User: The target is a Staphylococcus aureus enzyme of the pyridoxal phosphate-dependent aminotransferase class I/II fold: MPPIHGKNIATRILNDESLLRTWREELDDMKKSLNEKRELLFSKMNDYEIPKDIIGFYNQKGMFVVLNITREQIKKLRTKYSIYILDNGRVSISTITGNNIDYICNGIKNVLKNR

The starting antibody Fv, with heavy (HC) and light (LC) chains each numbered sequentially, is: VH: DVQLQESGPSLVKPSQTLSLTCSVTGDSVTSYRYSWIRKFPGNRLEYMGYVSSKGETYYNPSLKSRISITRDTSKNQYYLDLNSVTTEDTATYYCANLVKNYWGQGTLVTVSA VL: DIVLTQSPATLSVTPGNSVSLSCRASQSVRLLLHWYQQKSHESPRLLIKYASTRLSGIPSRFRGRGRGTRFRLSINSVETEDFGMYFCQQVRQQPRTFGGGTKLEIK

Computed backbone of the complex, before any changes:
């Protein structure tokens, strides 16, 4: 924080504390949402009996999960199922919802079958 | 069009084994895990266990020493065996696929001397 | 085991009125809670998955809310076809336990 004179110091500290509290609350809300969506994804993948080794890498604090699937499987997800996963297998956690999770997992299970 | 149908005896004597069959049509019993659930008089539901797509089983610990779930992939059926039953095992038994939300109609099994 | 406690045990309502059913978990199940309806002589029917997501074909008068340990199922403007048993189920861990149920009956 830059130094400020008397009256302005009290005003800036008060504003900074309010802004900091708001910022922390927003970050906590985002972390909670990502954790819930990640748990939803993993729970549903387990329901579909998708092999655990298909879940490659994830960070507890990260915004995505990396799937161990081939580029051909990623292409099939995009072209046949309209499921858009990055070419490196990354799935954005923020896009997961209760409405789309079954469709996503069903698509993953289907492309894992040798067709 | 997927159908699940329970079959087996409606009356079993105490200390005997309760044996039920679930016949699955329209889907393979190896596609997803398939479960057994029962509803007691008084409307309490109990999750009993499942057989997985690979044939692995899970049993509710409350039933672990008494329950066996098996399958026959050539007949597309899976089975419940519950040993050493008592009158407290009187219930309506359902086979179900909870992943795809398929349920059988249920079969009432009464355990009575 | 995760214990689910539903209340009230019985709820009498005149068609057209709205109701709210409660489900409380003994420990957090996050959003991993489902709601079922079961009418006499029928199998359970899944209404709401993951606390708030209605299944296709379920009327919009059914709404699920909650997270963690406290969940509610609301039915706005109850219709005669809605009477029956309602169960919550947690799907966070095995065994995937059910609540004791709430009977919705005509007043």
């Amino acid at each position: 924080m830059p130094p400020i004179h008397g009256k302005n110091i009290a005003t800036r500290i008060l504003n900074d504390e309010s802004l900091l509290r708001t910022w922390r609350e927003e970050l906590d809300d985002m972390k909670k949402s990502l954790n819930e969506k990640r748990e939803l994804l993993f729970s549903k993948m387990n329901d579909y009996e998708i092999p655990k080794d298909i879940i490659g890498f994830y960070n507890q604090k990260g915004m995505f999960v990396v799937l161990n699937i081939t580029r051909e499987q990623i292409k099939k997800l995009r072209t046949k199922y309209s499921i858009y996963i990055l070419d490196n297998g990354r799935v954005s956690i923020s896009t997961i919802t209760g409405n789309n999770i079954d469709y996503i997992c069903n698509g993953i299970k289907n492309v894992l079958k040798n067709r | 069009d997927v159908q699940l149908q329970e079959s087996g005896p409606s009356l079993v004597k105490p200390s005997q084994t309760l044996s039920l069959t679930c016949s699955v049509t329209g889907d393979s019993v190896t596609s997803y895990r398939y479960s057994w659930i029962r509803k007691f008089p008084g409307n309490r539901l109990e999750y009993m266990g499942y057989v997985s797509s690979k044939g692995e089983t899970y049993y509710n610990p409350s039933l672990k020493s008494r329950i066996s779930i098996t399958r026959d992939t050539s007949k597309n059926q899976y089975y419940l065996d519950l040993n050493s039953v008592t009158t407290e095992d009187t219930a309506t038994y359902y086979c179900a696929n909870l992943v795809k939300n398929y349920w059988g109609q249920g079969t009432l099994v009464t355990v009575s001397a | 085991d995760i214990v689910l406690t539903q209340s009230p045990a019985t709820l009498s309502v005149t068609p057209g009125n709205s109701v709210s059913l409660s489900c409380r978990a003994s420990q957090s199940v996050r959003l991993l809670l489902h709601w079922y309806q079961q009418k006499s002589h029928e199998s359970p029917r899944l209404l709401i998955k993951y606390a708030s997501t209605r299944l296709s074909g379920i009327p919009s008068r059914f709404r699920g809310r909650g997270r963690g340990t406290r969940f509610r199922l609301s039915i706005n403007s109850v219709e005669t076809e809605d009477f029956g048993m309602y169960f919550c189920q947690q799907v966070r861990q095995q065994p995937r336990t059910f609540g004791g149920g709430t009977k919705l009956e005509i007043k």

Where does it sit?

Advisor: It covers a largely helical, acid-rich target surface, spanning E36 to E49 and G98 to K109. The structures are computed, so every effect on binding is a prediction rather than a measurement. Each variant is compared with the template, the best design so far.

User: What does LC R96→K do?

Advisor: It comes out ahead in the prediction and becomes the template. Lysine keeps this CDR-L3 position's salt bridge to target D47. Elsewhere, HC R33 loses a backbone hydrogen bond to target E49, while LC R67 escapes the like charge of target K32. That relief may contribute.

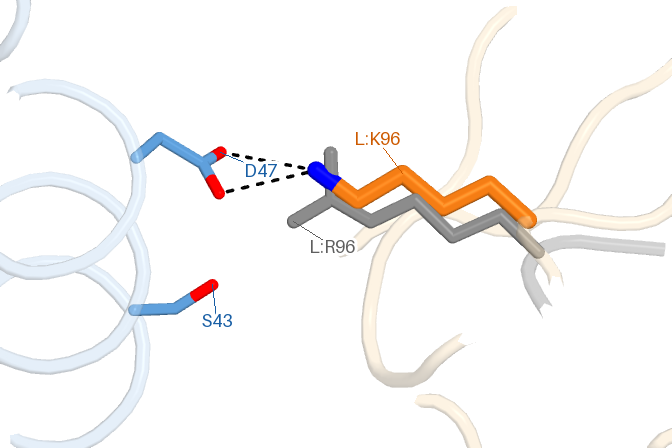
LC R96→K beside target S43 and D47, with the old side chain gray, the new one orange and target residues blue. Only one of the repeated predictions is pictured each time, with dashes for its possible hydrogen bonds; the description keeps to bonds found in a majority of the models.

User: And HC V99→H?

Advisor: It scores far below the template, and no reliable binding arrangement emerges. The CDR-H3 valine rests against target D47 and Y48, where a bigger, polar ring may not fit.

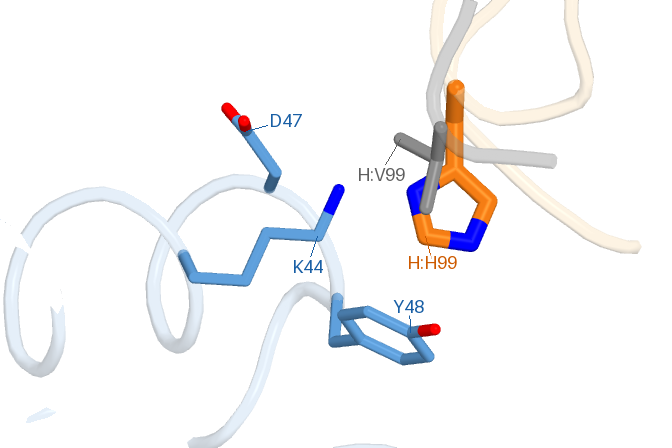
HC V99→H with target K44, D47 and Y48.

User: How about LC T53→I?

Advisor: This is predicted to be very harmful, leaving the antibody's placement uncertain. The CDR-L2 threonine lies against the target's G98–N99 loop. Isoleucine adds bulk and removes a hydroxyl, and either could matter.

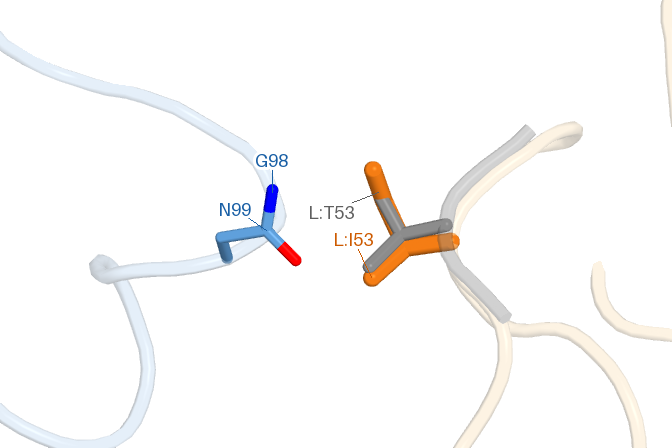
LC T53→I with target G98 and N99.

User: What happens with LC V91→I?

Advisor: The modelled interaction gets stronger, so the mutation joins the template. In CDR-L3, valine grazes target S43, and isoleucine also brushes K44. The extra carbon may fill a small gap, though both contacts are light.

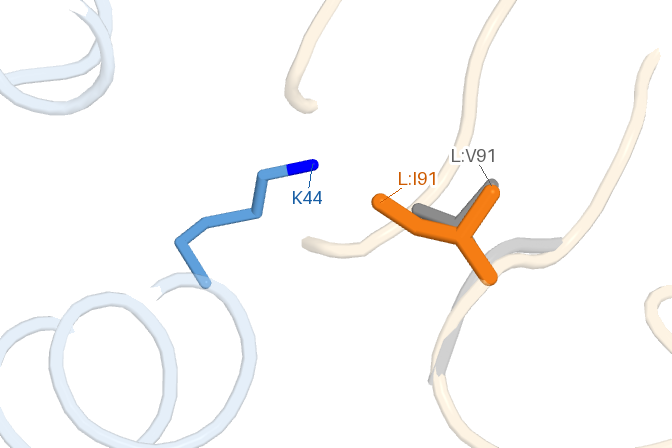
LC V91→I beside target K44.

User: And HC R33→N?

Advisor: It is predicted to destabilize the complex severely, with no dependable pose. This CDR-H1 arginine hydrogen-bonds to the target's N46 backbone and forms salt bridges with D47 and E49. Asparagine probably lacks the necessary reach and charge.

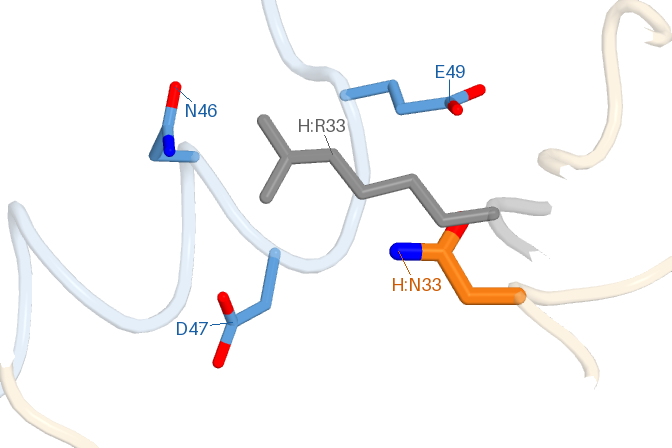
HC R33→N with target N46, D47 and E49.

User: What about HC S31→A with LC T53→K?

Advisor: The pair comes out far behind in the prediction, without a settled placement. HC S31 only skims target K109, while lysine puts a long, charged side chain where threonine meets target G98 and N99. Their effects cannot be separated.

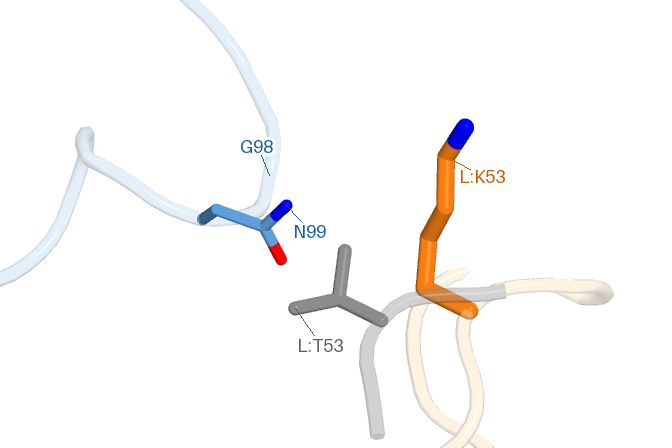
LC T53→K with target G98 and N99.

User: And LC L31→F with LC L32→S?

Advisor: The modelled interaction gets much weaker, and the docking becomes uncertain. In CDR-L1, L31 leans on target E36, and L32 covers target L40 and S43. Phenylalanine could crowd the helix, or serine could give up hydrophobic contact.

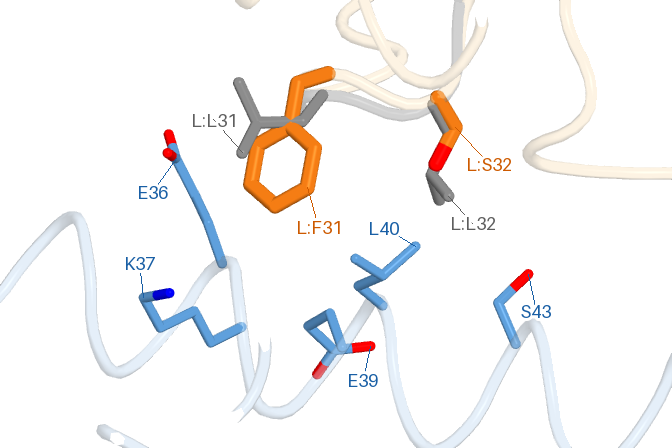
LC L31→F and L32→S with target E36, K37, E39, L40 and S43.

User: How does HC V99→P with LC L32→Q fare?

Advisor: It scores far below the template and yields no trustworthy pose. Proline may distort the loop facing target D47 and Y48, while glutamine brings a polar group to hydrophobic target L40. Either could be responsible.

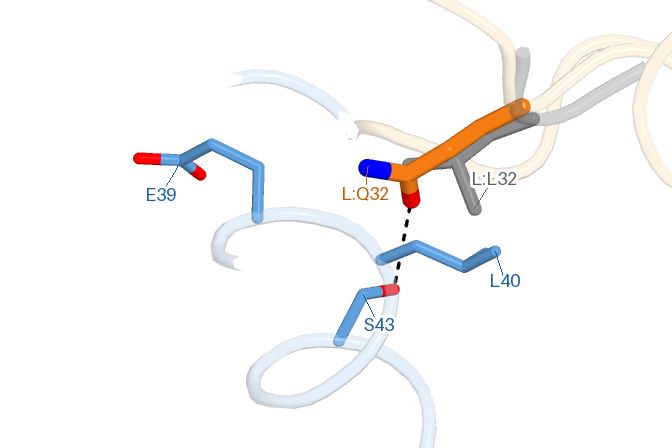
LC L32→Q with target E39, L40 and S43.

User: What about HC R33→L?

Advisor: Leucine is predicted to be very harmful, again leaving the complex poorly defined. Like asparagine, it cannot replace arginine's salt bridges to target D47 and E49, which suggests that this spot needs a long, positive side chain.

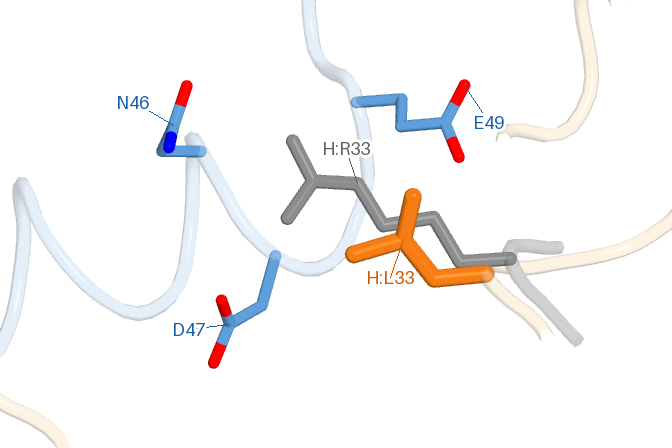
HC R33→L with target N46, D47 and E49.

User: And HC S52→R with LC K49→Y?

Advisor: Together they are predicted to destabilize the complex greatly, and no clear pose remains. Tyrosine removes the framework lysine's salt bridge to target D102. Arginine may be too large where the CDR-H2 serine just reaches target E49. Neither mutation is tested alone.

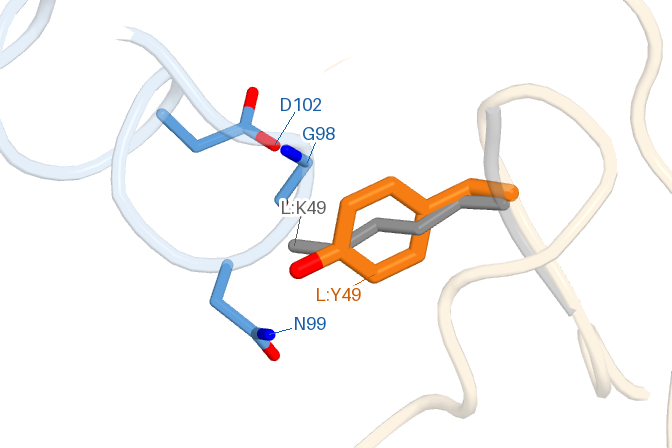
LC K49→Y, laid onto the template's pose, with target G98, N99 and D102.

User: What does HC N101→D do?

Advisor: It comes out far behind in the prediction. Neither residue at this CDR-H3 position makes a lasting target contact, although LC Y50 stops resting against target D102. Added negative charge might disfavor this acidic site or shift the loops, but direct contacts do not explain the drop.

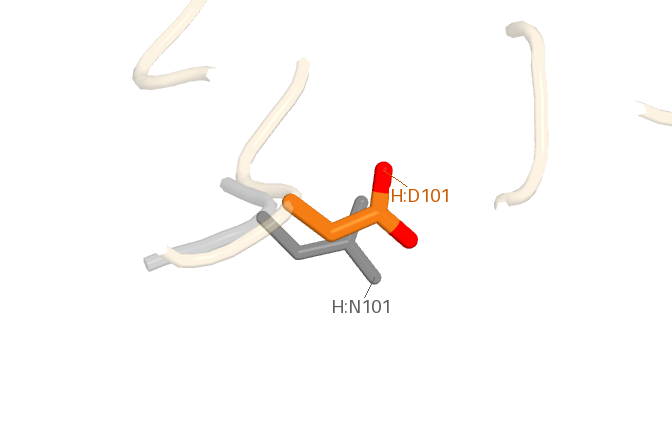
HC N101→D, with no target residue close enough to draw.

User: And LC T53→N?

Advisor: The modelled interaction weakens sharply, with no convincing placement. Since polar asparagine and hydrophobic isoleucine both fare poorly, threonine's compact shape may be what suits target G98 and N99.

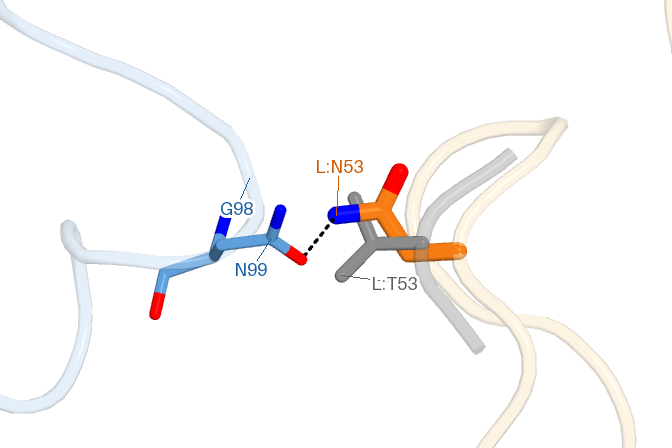
LC T53→N with target G98 and N99.

User: What about HC S52→R with LC T53→Q?

Advisor: This variant scores far below the template, its pose unresolved. Both mutations enlarge small residues, one near target E49 and the other against target G98 and N99. Crowding is plausible at either.

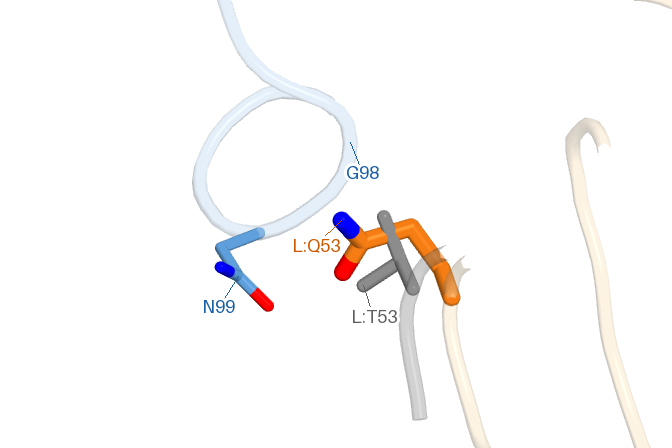
LC T53→Q with target G98 and N99.

User: How about LC Y50→M?

Advisor: It is predicted to be harmful. In the template, this CDR-L2 tyrosine nestles among target L40, K44, G98, I101 and D102, hydrogen-bonding to K44 and D102. Methionine retains only the L40 contact, so the broad ring and its hydroxyl both seem useful.

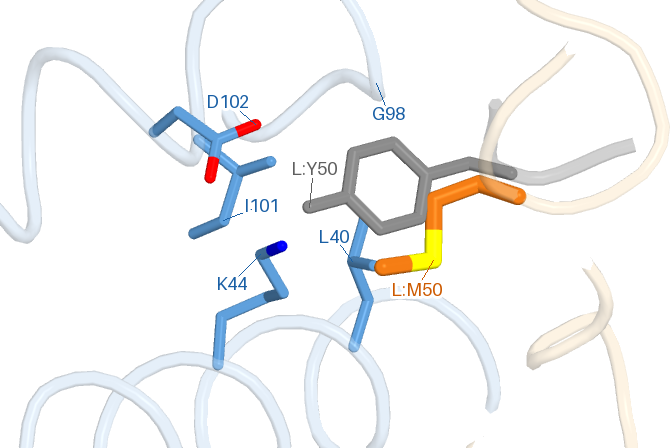
LC Y50→M with target L40, K44, G98, I101 and D102.

User: And HC S53→T with LC K96→R?

Advisor: The pair is predicted to be harmless but no improvement, so the template stays. The CDR-H2 threonine keeps serine's hydrogen bonds to target E49 and adds packing there, while arginine still pairs with target D47. A gain from threonine might offset the return to arginine, which scores lower in the earlier comparison.

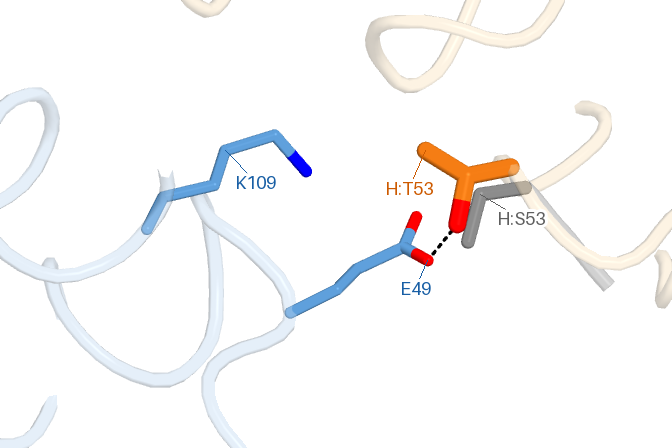
HC S53→T with target E49 and K109.

User: What about HC S53→T with LC R30→G?

Advisor: This pair is predicted to stabilize the complex, and both mutations enter the template. Threonine again fits against target E49 while keeping the hydrogen bonds. The CDR-L1 arginine lies along target E36 and E39 without a salt bridge, whereas glycine only grazes E39. Added packing or a more relaxed loop could help, but neither mutation is isolated.

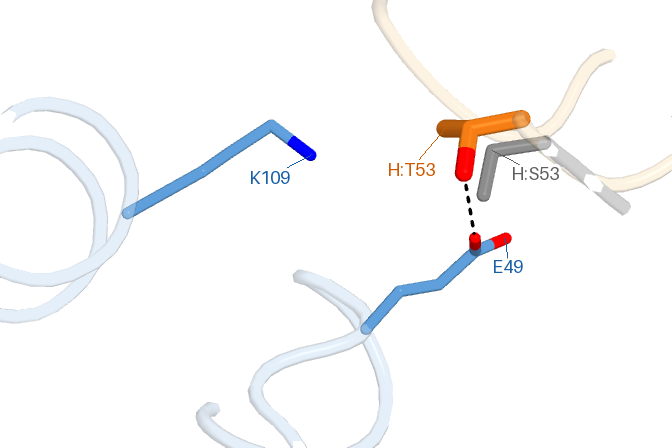
HC S53→T with target E49 and K109.

User: And LC L32→P?

Advisor: The modelled interaction gets weaker. Leucine spans target E39, L40 and S43, but proline hardly reaches L40. LC L31 gains contact with L40, apparently too little to compensate.

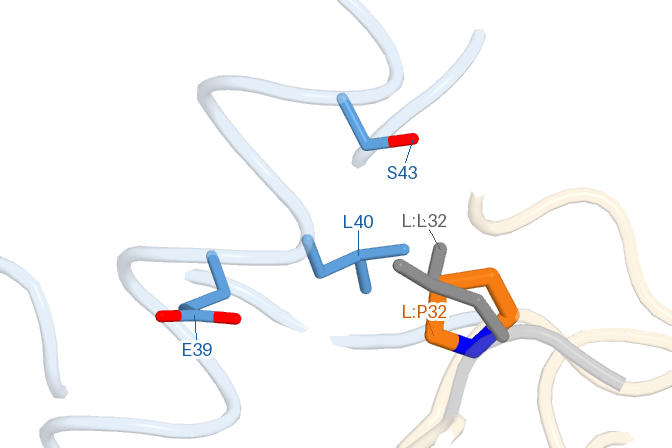
LC L32→P with target E39, L40 and S43.

User: Which design is best overall?

Advisor: The one carrying HC S53→T and LC R30→G, V91→I and R96→K. It scores far above the start, with a confidently predicted interface: VH: DVQLQESGPSLVKPSQTLSLTCSVTGDSVTSYRYSWIRKFPGNRLEYMGYVSTKGETYYNPSLKSRISITRDTSKNQYYLDLNSVTTEDTATYYCANLVKNYWGQGTLVTVSA VL: DIVLTQSPATLSVTPGNSVSLSCRASQSVGLLLHWYQQKSHESPRLLIKYASTRLSGIPSRFRGRGRGTRFRLSINSVETEDFGMYFCQQIRQQPKTFGGGTKLEIK

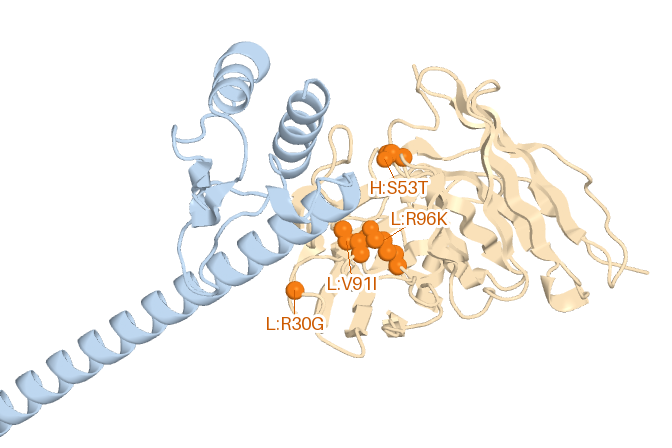
The final complex, with the target pale blue, the binder pale orange and side chains that differ from the start as orange spheres.

User: So what does this target want from a binder?

Advisor: The predictions favor positive side chains positioned to pair with its acids. HC R33 meets target D47 and E49, and LC K96 also meets D47. LC K49, R67 and R92 pair with target D102, E36 and E39 respectively, though none is varied alone.

Between these charges, the models favor close packing: tyrosine at LC 50 for its ring and hydroxyl, leucine at LC 32 over target L40, isoleucine at LC 91 near K44, and compact valine at HC 99 against D47 and Y48. Threonine suits LC 53 beside the target's G98–N99 loop, and a small hydroxyl-bearing residue suits HC 53 beside target E49.

They disfavor removing the charge at HC 33, enlarging LC 53 or HC 99, replacing LC Y50 or L32 with residues that cover less surface, and placing an acid at HC 101.